The target is a nucleotidyltransferase from Bacillota.

Target sequence: MDNREISERINRFVESVIPEYNPEKIVLYGSYAKGTNNENSDIDIAIIVDEVKGSFLEKEARLYKIRRNIDSNIEPILIEKNSDRSGFLNHILSYGQILFSR

Starting nanobody binder, numbered sequentially along its chain: QVQLVESGGGLVQAGGSLRLSCAASGFDTSKRRKYWYRQAPGKEREWVAAINRRGSFAEYADSVKGRFTISRDNAKNTVYLQMNSLKPEDTAVYYCYVQDFGKYWGQGTQVTVSA

Structure prediction before any mutation:
């Protein structure tokens, strides 16, 4: 699968996520963003939202259902932007590729 | 009820090694990204390391890169932090963390590195 096909699958995932999650940002991070990926690498994507209403676990599980129809190598995570986990969020934002920004 | 139990902390001389463990119970955390954080006296909690759900990719804060290694054993519902070449500035309470939004913190394990 070439780079154009991977990018098209990522874009399809992003476009499917936006209306369901109303994210502030969607960020590609990990090995694909660093250019160190190989055929066994996950495609790490962070979905950054203001607030998760309802069950966080169910909302995150829904992202795995969405990727199932697109590419099973996509590894999504759901992040509330005001989380106490600002060290990790700041880290991936320092090098990650912005796929969507509101 | 979810419980996270850190262990493996202690007193060690600079240059030494420790291996921290965090075992989860009450919830299957094998499908969750896991993290290590630390908090030194008088400082804010800082992120140290993260590992994806499959264990195939790990990330580290610059201050520990090359010295610390995060790993996981999903069959044991456990995450590890191997700490090598320890420095006095690594002295802190180390916490594992499972969910992105602060819900599943452990009690922490003290690491003290003497000069």
């Amino acid at each position: 699968m070439d780079n154009r096909e991977i990018s098209e699958r990522i874009n399809r995932f992003v476009e499917s996520v936006i209306p369901e999650y109303n994210p502030e940002k969607i960020v590609l991070y990990g090995s694909y963003a660093k250019g160190t990926n190989n055929e066994n690498s996950d495609i790490d994507i962070a979905i950054i939202v203001d607030e998760v209403k309802g069950s966080f676990l169910e909302k995150e599980a829904r992202l795995y259902k969405i990727r199932r129809n697109i590419d099973s190598n996509i590894e999504p995570i759901l992040i509330e932007k005001n989380s106490d986990r600002s060290g990790f969020l700041n880290h991936i934002l320092s090098y990650g590729q912005i796929l969507f920004s509101r | 009820q979810v419980q996270l139990v850190e262990s493996g902390g202690g007193l060690v001389q600079a240059g030494g090694s420790l291996r921290l463990s965090c075992a989860a119970s009450g919830f299957d955390t094998s499908k969750r990204r896991k993290y290590w954080y630390r908090q030194a006296p008088g400082k804010e909690r800082e992120w140290v390391a993260a590992i994806n759900r499959r264990g195939s990719f790990a990330e580290y804060a610059d201050s520990v890169k090359g010295r610390f290694t995060i790993s996981r054993d999903n069959a044991k519902n456990t995450v590890y932090l191997q700490m090598n070449s320890l420095k006095p500035e690594d002295t802190a309470v180390y916490y594992c963390y499972v969910q992105d939004f602060g819900k599943y913190w452990g009690q922490g394990t003290q690491v003290t590195v003497s000069a």

All structures and effects on binding described here come from computer prediction, not from laboratory measurement.

Problem: Would the F27L variant be preferred over the starting design for engaging the target?

Solution: Yes, it is predicted to bind far better. In the binder's CDR1 loop, Phe27 only grazes the target's Leu57, and leucine makes no lasting contact. The benefit may be indirect: the binder's Arg32, Arg53 and Phe101 gain contacts with the target's Tyr64, Asp42 and Glu60, respectively. This variant becomes the running best.

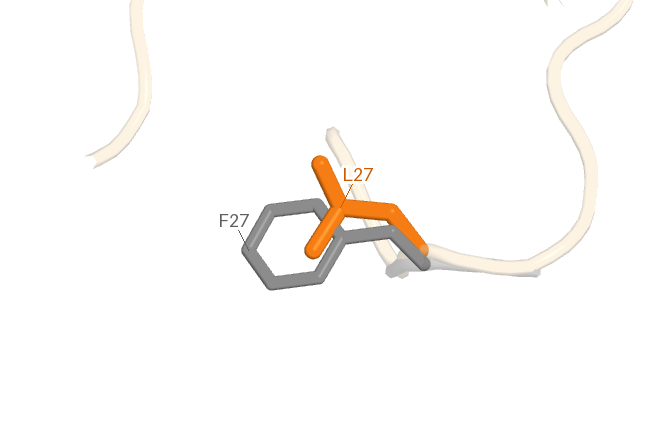
F27L, with the old binder laid onto the new pose, old side chain gray and new orange; target residues, blue in close-ups, are too distant to draw. Each close-up shows one of several predicted models, with close polar atoms joined by dashes; the discussion ignores those that don't recur across predictions.

Problem: Does binding get worse or better with K103V?

Solution: Much worse, the prediction says. In CDR3, Lys103 lies against the target's Phe56 and forms a salt bridge with its Glu80. Short, uncharged valine does neither, and the pose shifts. This position probably needs both reach and positive charge.

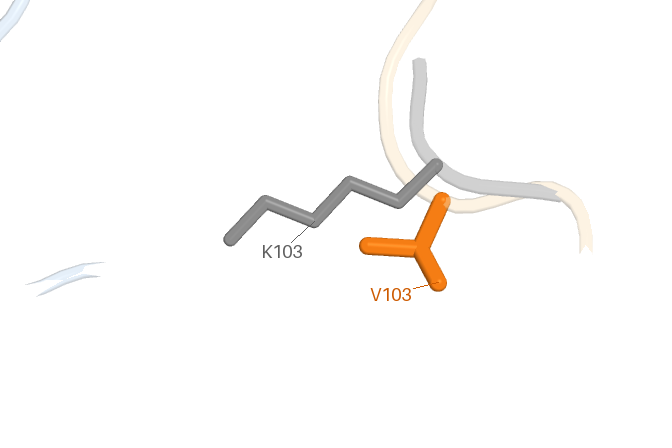
K103V, with the old binder laid onto the new pose and no target residue near enough to draw.

Problem: Which direction does affinity move with L27F, R33P and S56T?

Solution: Sharply downward, as modelled. The binder's Arg33 hydrogen-bonds to the target's Tyr29 and pairs with its Asp44; proline can do neither. Binder positions 27 and 56 make little contact before or after. Losing the arginine is a plausible cause, though it is not tested alone.

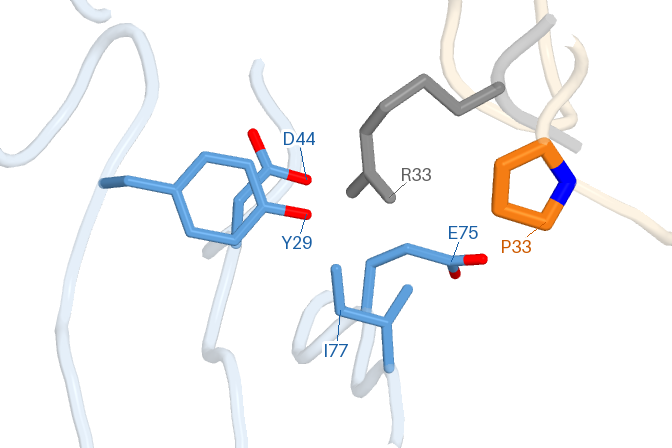
R33P beside the target's Tyr29, Asp44, Glu75 and Ile77.

Problem: How does F101L alter the way the binder recognises the target?

Solution: Predicted recognition worsens greatly. In CDR3, Phe101 covers the target's helical Leu57, Glu60, Ala61 and Tyr64, and its backbone hydrogen-bonds to Glu60. Leucine, although also hydrophobic, holds none of these contacts in this design, suggesting that the loop no longer settles against the helix.

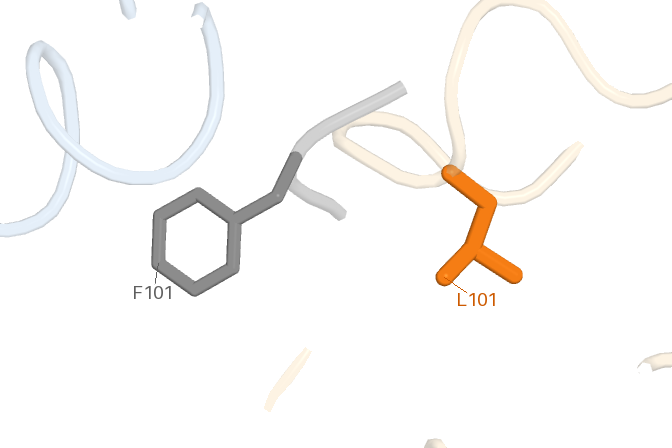
F101L, with the old binder laid onto the new pose and no target residue within drawing range.

Problem: How does Q99Y look for binding?

Solution: Poor, with a large predicted decline. The binder's Gln99 hydrogen-bonds to the target's Glu60 and Leu78 backbone while touching its Phe56 and Ile77. Tyrosine stays against Phe56 and Glu60 but loses both bonds, and nearby CDR3 contacts disappear. A slender amide seems to fit better than a ring.

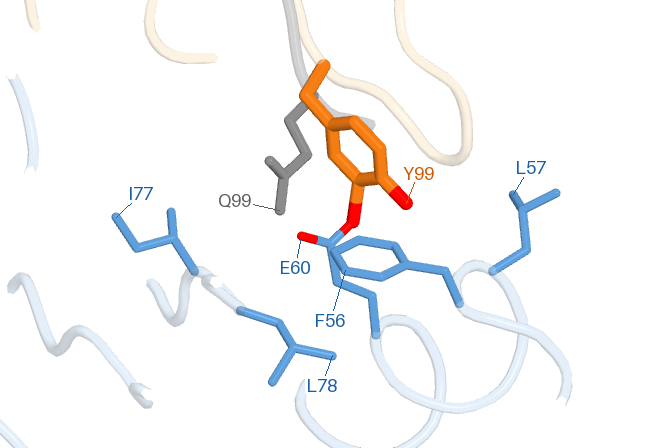
Q99Y among the target's Phe56, Leu57, Glu60, Ile77 and Leu78.

Problem: Would A50L with G102D be preferred over the running best?

Solution: No, the running best is predicted to bind far better. The binder's Ala50 and Gly102 sit lightly against the target's Phe88 and Glu60, respectively. The variant has no reliable pose, so crowding near Phe88 or repulsion from Glu60 remains conjecture.

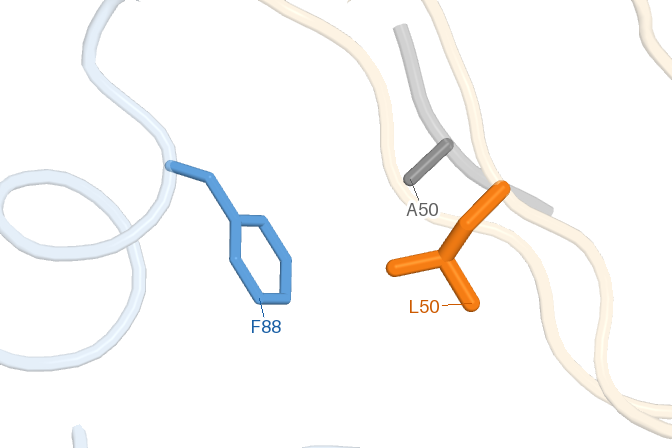
A50L next to the target's Phe88.

Problem: Does binding get worse or better with R32W, R33M and F101L?

Solution: Most likely far worse, by prediction. The binder's Arg32 hydrogen bond to the target's Tyr64 and its Arg33 salt bridge to the target's Asp44 both vanish. The pose shifts, with Trp32 and Leu101 meeting the target's Leu57, and Met33 its Ile77 and Phe88. These oily contacts apparently do not compensate, though F101L alone already hurts this design.

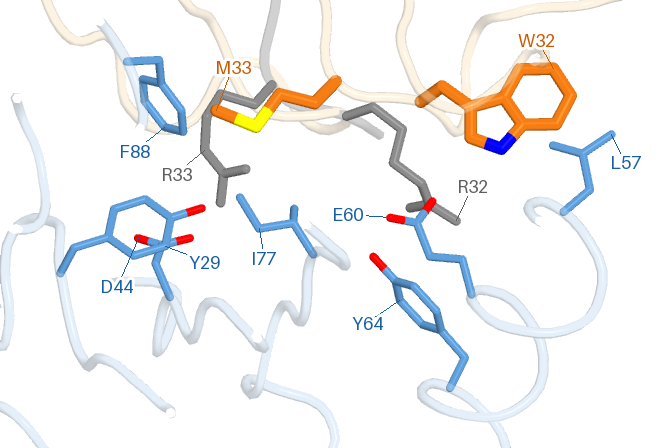
R33M and R32W with the target's Tyr29, Asp44, Leu57, Tyr64, Ile77 and Phe88.

Problem: Which direction does affinity move with F57Y and G102R?

Solution: Steeply downward in the prediction. In CDR2, Phe57 rests on the target's Gly30, Ser31 and Lys34; in a shifted pose, tyrosine keeps only Gly30 and adds Asp44. The binder's Arg102 finds no stable partner, despite the target's Glu60 lying near the original glycine. Either substitution could be responsible.

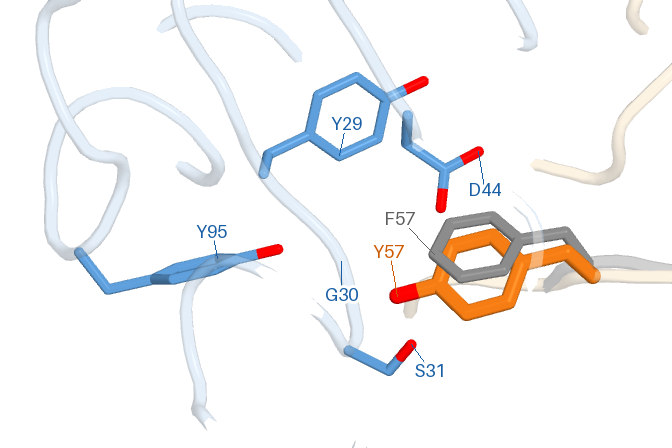
F57Y near the target's Tyr29, Gly30, Ser31, Asp44 and Tyr95, with the old binder laid onto the new pose.

Problem: How do R33K and F101Y alter recognition of the target?

Solution: Modelled recognition becomes much worse. The binder's Lys33 keeps the hydrogen bond to the target's Tyr29 but not the salt bridge to its Asp44, so positive charge alone may not suffice. The binder's Tyr101 also loses phenylalanine's hold on the target helix, leaving two possible causes.

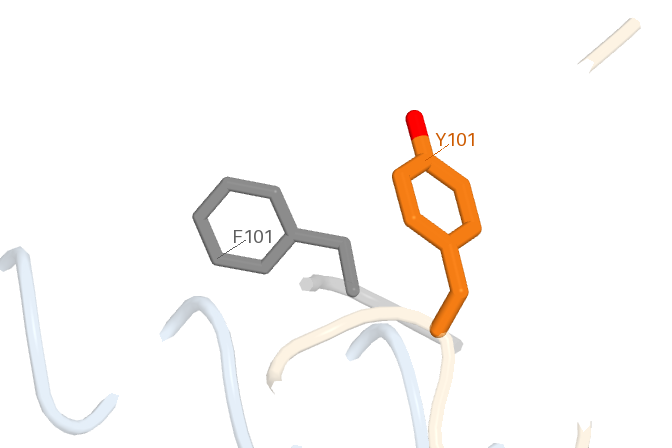
F101Y, with the old binder laid onto the new pose and no target residue close enough to show.

Problem: How do R32I and E59I look for binding?

Solution: Poor; predicted binding deteriorates greatly. Isoleucine cannot reproduce the hydrogen bonds from the binder's Arg32 to the target's Tyr64, or from its Glu59 to the target's His91 and Tyr95. Their loss may matter, but the variant's pose is too uncertain to interpret.

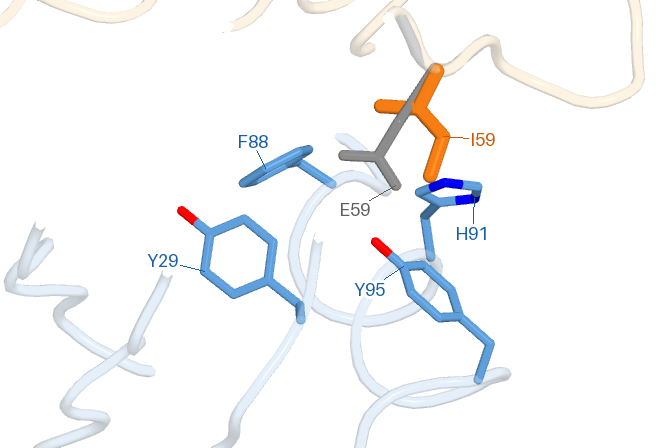
E59I by the target's Tyr29, Phe88, His91 and Tyr95, with the variant laid onto the earlier design's pose.

Problem: Would L27F with D100A be preferred over the running best?

Solution: Yes, it is predicted to bind better. Binder position 27 still makes no lasting contact, and Ala100, like the aspartate, only skims the target's Glu60. Since L27F undoes the first trial, the variant is simply the starting design plus D100A, which isolates that substitution's benefit. Removing a negative charge near Glu60 probably relieves repulsion. This becomes the running best.

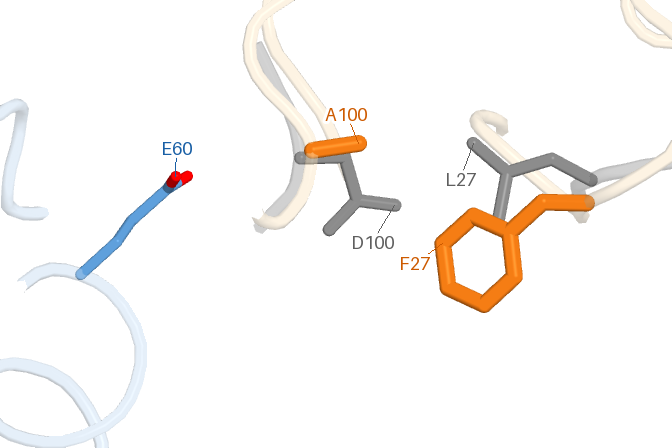
D100A and L27F, with the target's Glu60.

Problem: Does binding get worse or better with F101L on this new background?

Solution: Most likely neither, according to the prediction. This time the binder's Leu101 preserves phenylalanine's contacts with the target's Leu57, Glu60 and Ala61, including the backbone hydrogen bond. The ring is evidently dispensable in some settings, perhaps because Ala100 lets the loop sit more easily. The running best keeps Phe101.

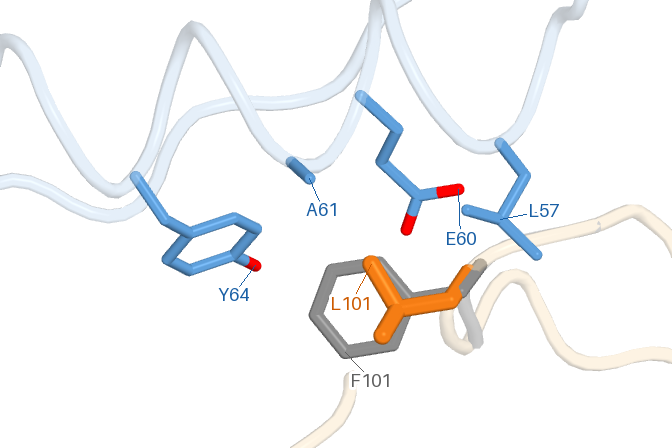
F101L beside the target's Leu57, Glu60, Ala61 and Tyr64.

Problem: Which direction does affinity move with R32V, R33Y and N52Y?

Solution: Far downward, as computed. The binder's Val32 loses arginine's contact with the target's Tyr64, and its Tyr33 offers the target's Asp44 a hydrogen bond instead of a salt bridge. Replacing the binder's scarcely engaged Asn52 with tyrosine adds contact with the target's Tyr29, Gly30 and Asp44, but apparently cannot offset the losses.

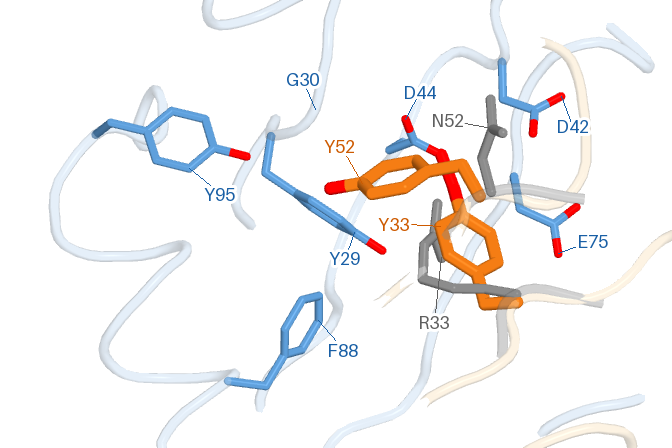
R33Y and N52Y near the target's Tyr29, Gly30, Asp42, Asp44 and Glu75.

Problem: How do R32H, R53K and R54N alter recognition of the target?

Solution: Predicted recognition worsens. In CDR2, Lys53 retains arginine's salt bridges to the target's Asp42 and Glu75, though it lies near the target's like-charged Arg67. The binder's Asn54 gives up a salt bridge to Asp42 and a hydrogen bond to the target's Asn40 backbone, while its His32 hardly reaches the target's Tyr64. Shorter, less charged side chains may serve this acidic surface less well.

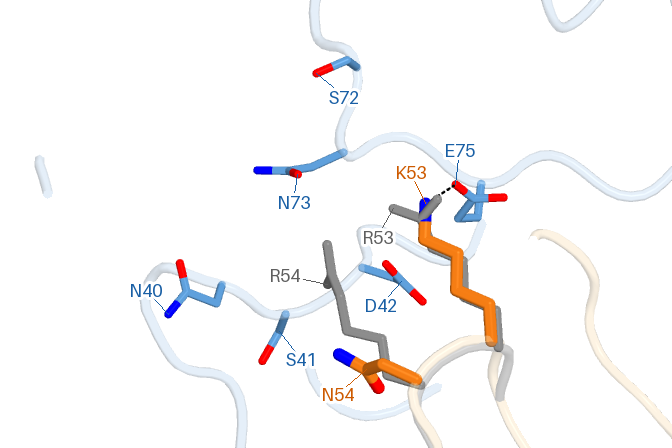
R53K and R54N with the target's Asn40, Asp42, Ser72 and Glu75.

Problem: How do R33Y and E59Y look for binding?

Solution: Poor, with a large predicted drop. The binder's Tyr33 again trades the salt bridge to the target's Asp44 for a hydrogen bond. Its Tyr59 spreads over the target's Tyr29, Gly30, Phe88 and His91 but lacks glutamate's hydrogen bonds to His91 and Tyr95. Broader contact seems no substitute for matched polar partners.

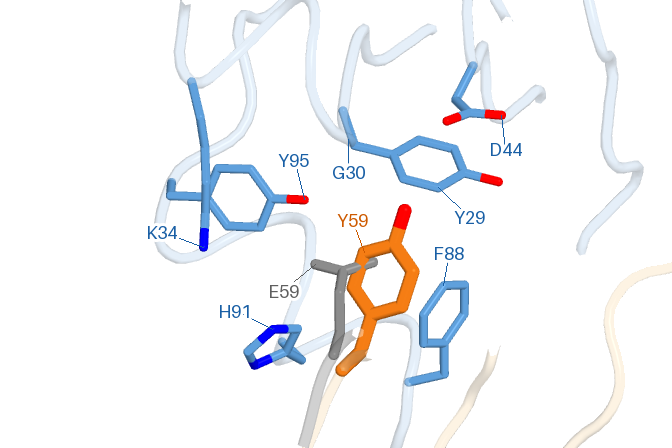
E59Y among the target's Tyr29, Gly30, Phe88, His91 and Tyr95.

Problem: Would D28S, A50N and F101L together be preferred over the running best?

Solution: Yes, the variant is predicted to bind better. Binder position 28 makes no lasting contact either way, Asn50 touches the target's Phe88 less than alanine does, and Leu101 keeps the helix contacts. Elsewhere, the binder's Arg32 pairs with the target's Glu60, while its Arg33 leaves the target's Tyr29. F101L alone is neutral on this background, pointing to D28S, A50N or the combination, but the contacts do not settle it. All three enter the running best.

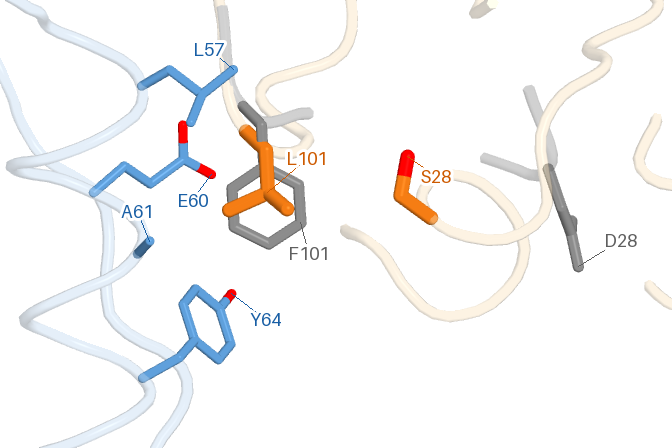
F101L and D28S, with the target's Leu57, Glu60, Ala61 and Tyr64.

Problem: Does binding get worse or better with R33T and G102Y?

Solution: Much worse, the prediction indicates. The binder's Thr33 cannot form the salt bridge to the target's Asp44. Its Tyr102 loses glycine's backbone hydrogen bond to the target's Glu60, and the neighbouring bond from Leu101 goes too. Glycine may allow a loop shape that larger residues disturb.

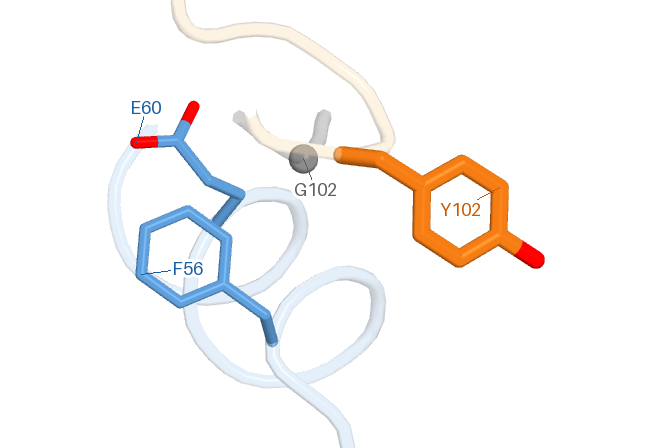
G102Y near the target's Phe56 and Glu60.

Problem: Which direction does affinity move with N50Y, A100K and L101I?

Solution: Downward, as modelled. The binder's Tyr50 gains contact with the target's Tyr29 and Phe88, and its Lys100 with the target's Tyr64. However, Ile101 merely brushes the target's Leu57, and the binder's Arg32 loses both its partners. The weakened hold on the helix may outweigh the additions.

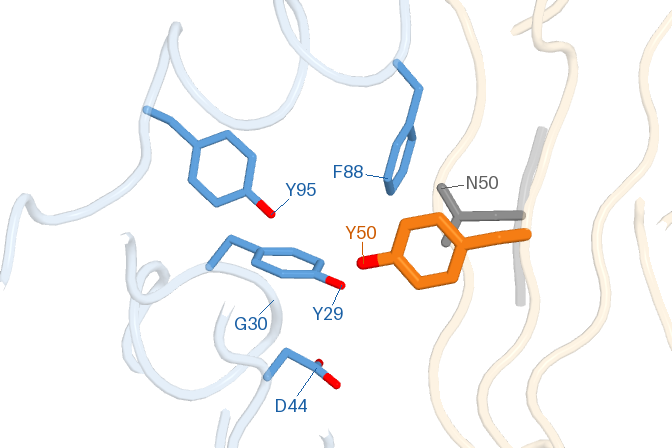
N50Y beside the target's Tyr29, Gly30, Asp44, Phe88 and Tyr95.

Problem: How do R32S, Y35I and N52S alter recognition of the target?

Solution: Predicted recognition worsens. The binder's Ser32 loses arginine's contacts with the target's Glu60 and Tyr64, and its Ile35 keeps the target's Phe88 but loses Ile77. Ser52, like the asparagine it replaces, only grazes the target's Asp42, so the first two substitutions are likelier causes.

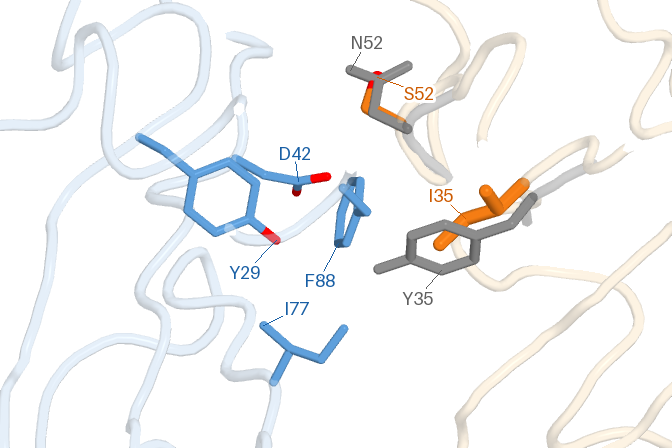
Y35I and N52S with the target's Tyr29, Asp42, Ile77 and Phe88.

The best design overall comes from the sixteenth trial and differs from the start by D28S, A50N, D100A and F101L. It has a confidently modelled interface and is predicted to bind far better than the starting design.

Final sequence: QVQLVESGGGLVQAGGSLRLSCAASGFSTSKRRKYWYRQAPGKEREWVANINRRGSFAEYADSVKGRFTISRDNAKNTVYLQMNSLKPEDTAVYYCYVQALGKYWGQGTQVTVSA

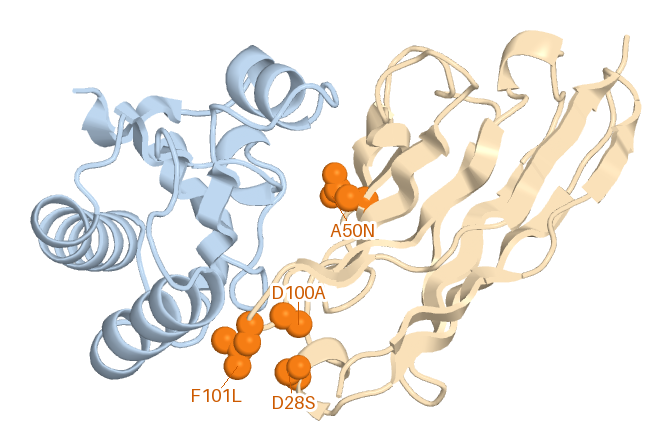
The final complex, with the target pale blue, the binder pale orange and side chains that differ from the start as orange spheres.

The predictions favor long, positive side chains facing this target's acids: the binder's Arg32 at Glu60, Arg33 at Asp44, Arg53 at Asp42 and Glu75, Arg54 at Asp42, and Lys103 at Glu80. Only Lys103 is tested alone, but every variant replacing Arg32 or Arg33 fares worse.

Against the target's helix from Phe56 to Tyr64, they favor a CDR3 with an amide at 99, uncharged alanine at 100, phenylalanine or, in a suitable background, leucine at 101, and glycine at 102. Around the target's Phe88, the binder's Tyr35 and Trp47 supply aromatic contact. Its Phe57 covers the target's Gly30, Ser31 and Lys34, and its Glu59 accepts hydrogen bonds from the target's His91 and Tyr95.

The predictions argue against negative charge beside the target's Glu60, against larger residues at binder positions 99 and 102, and against trading salt bridges or hydrogen bonds for extra hydrophobic surface.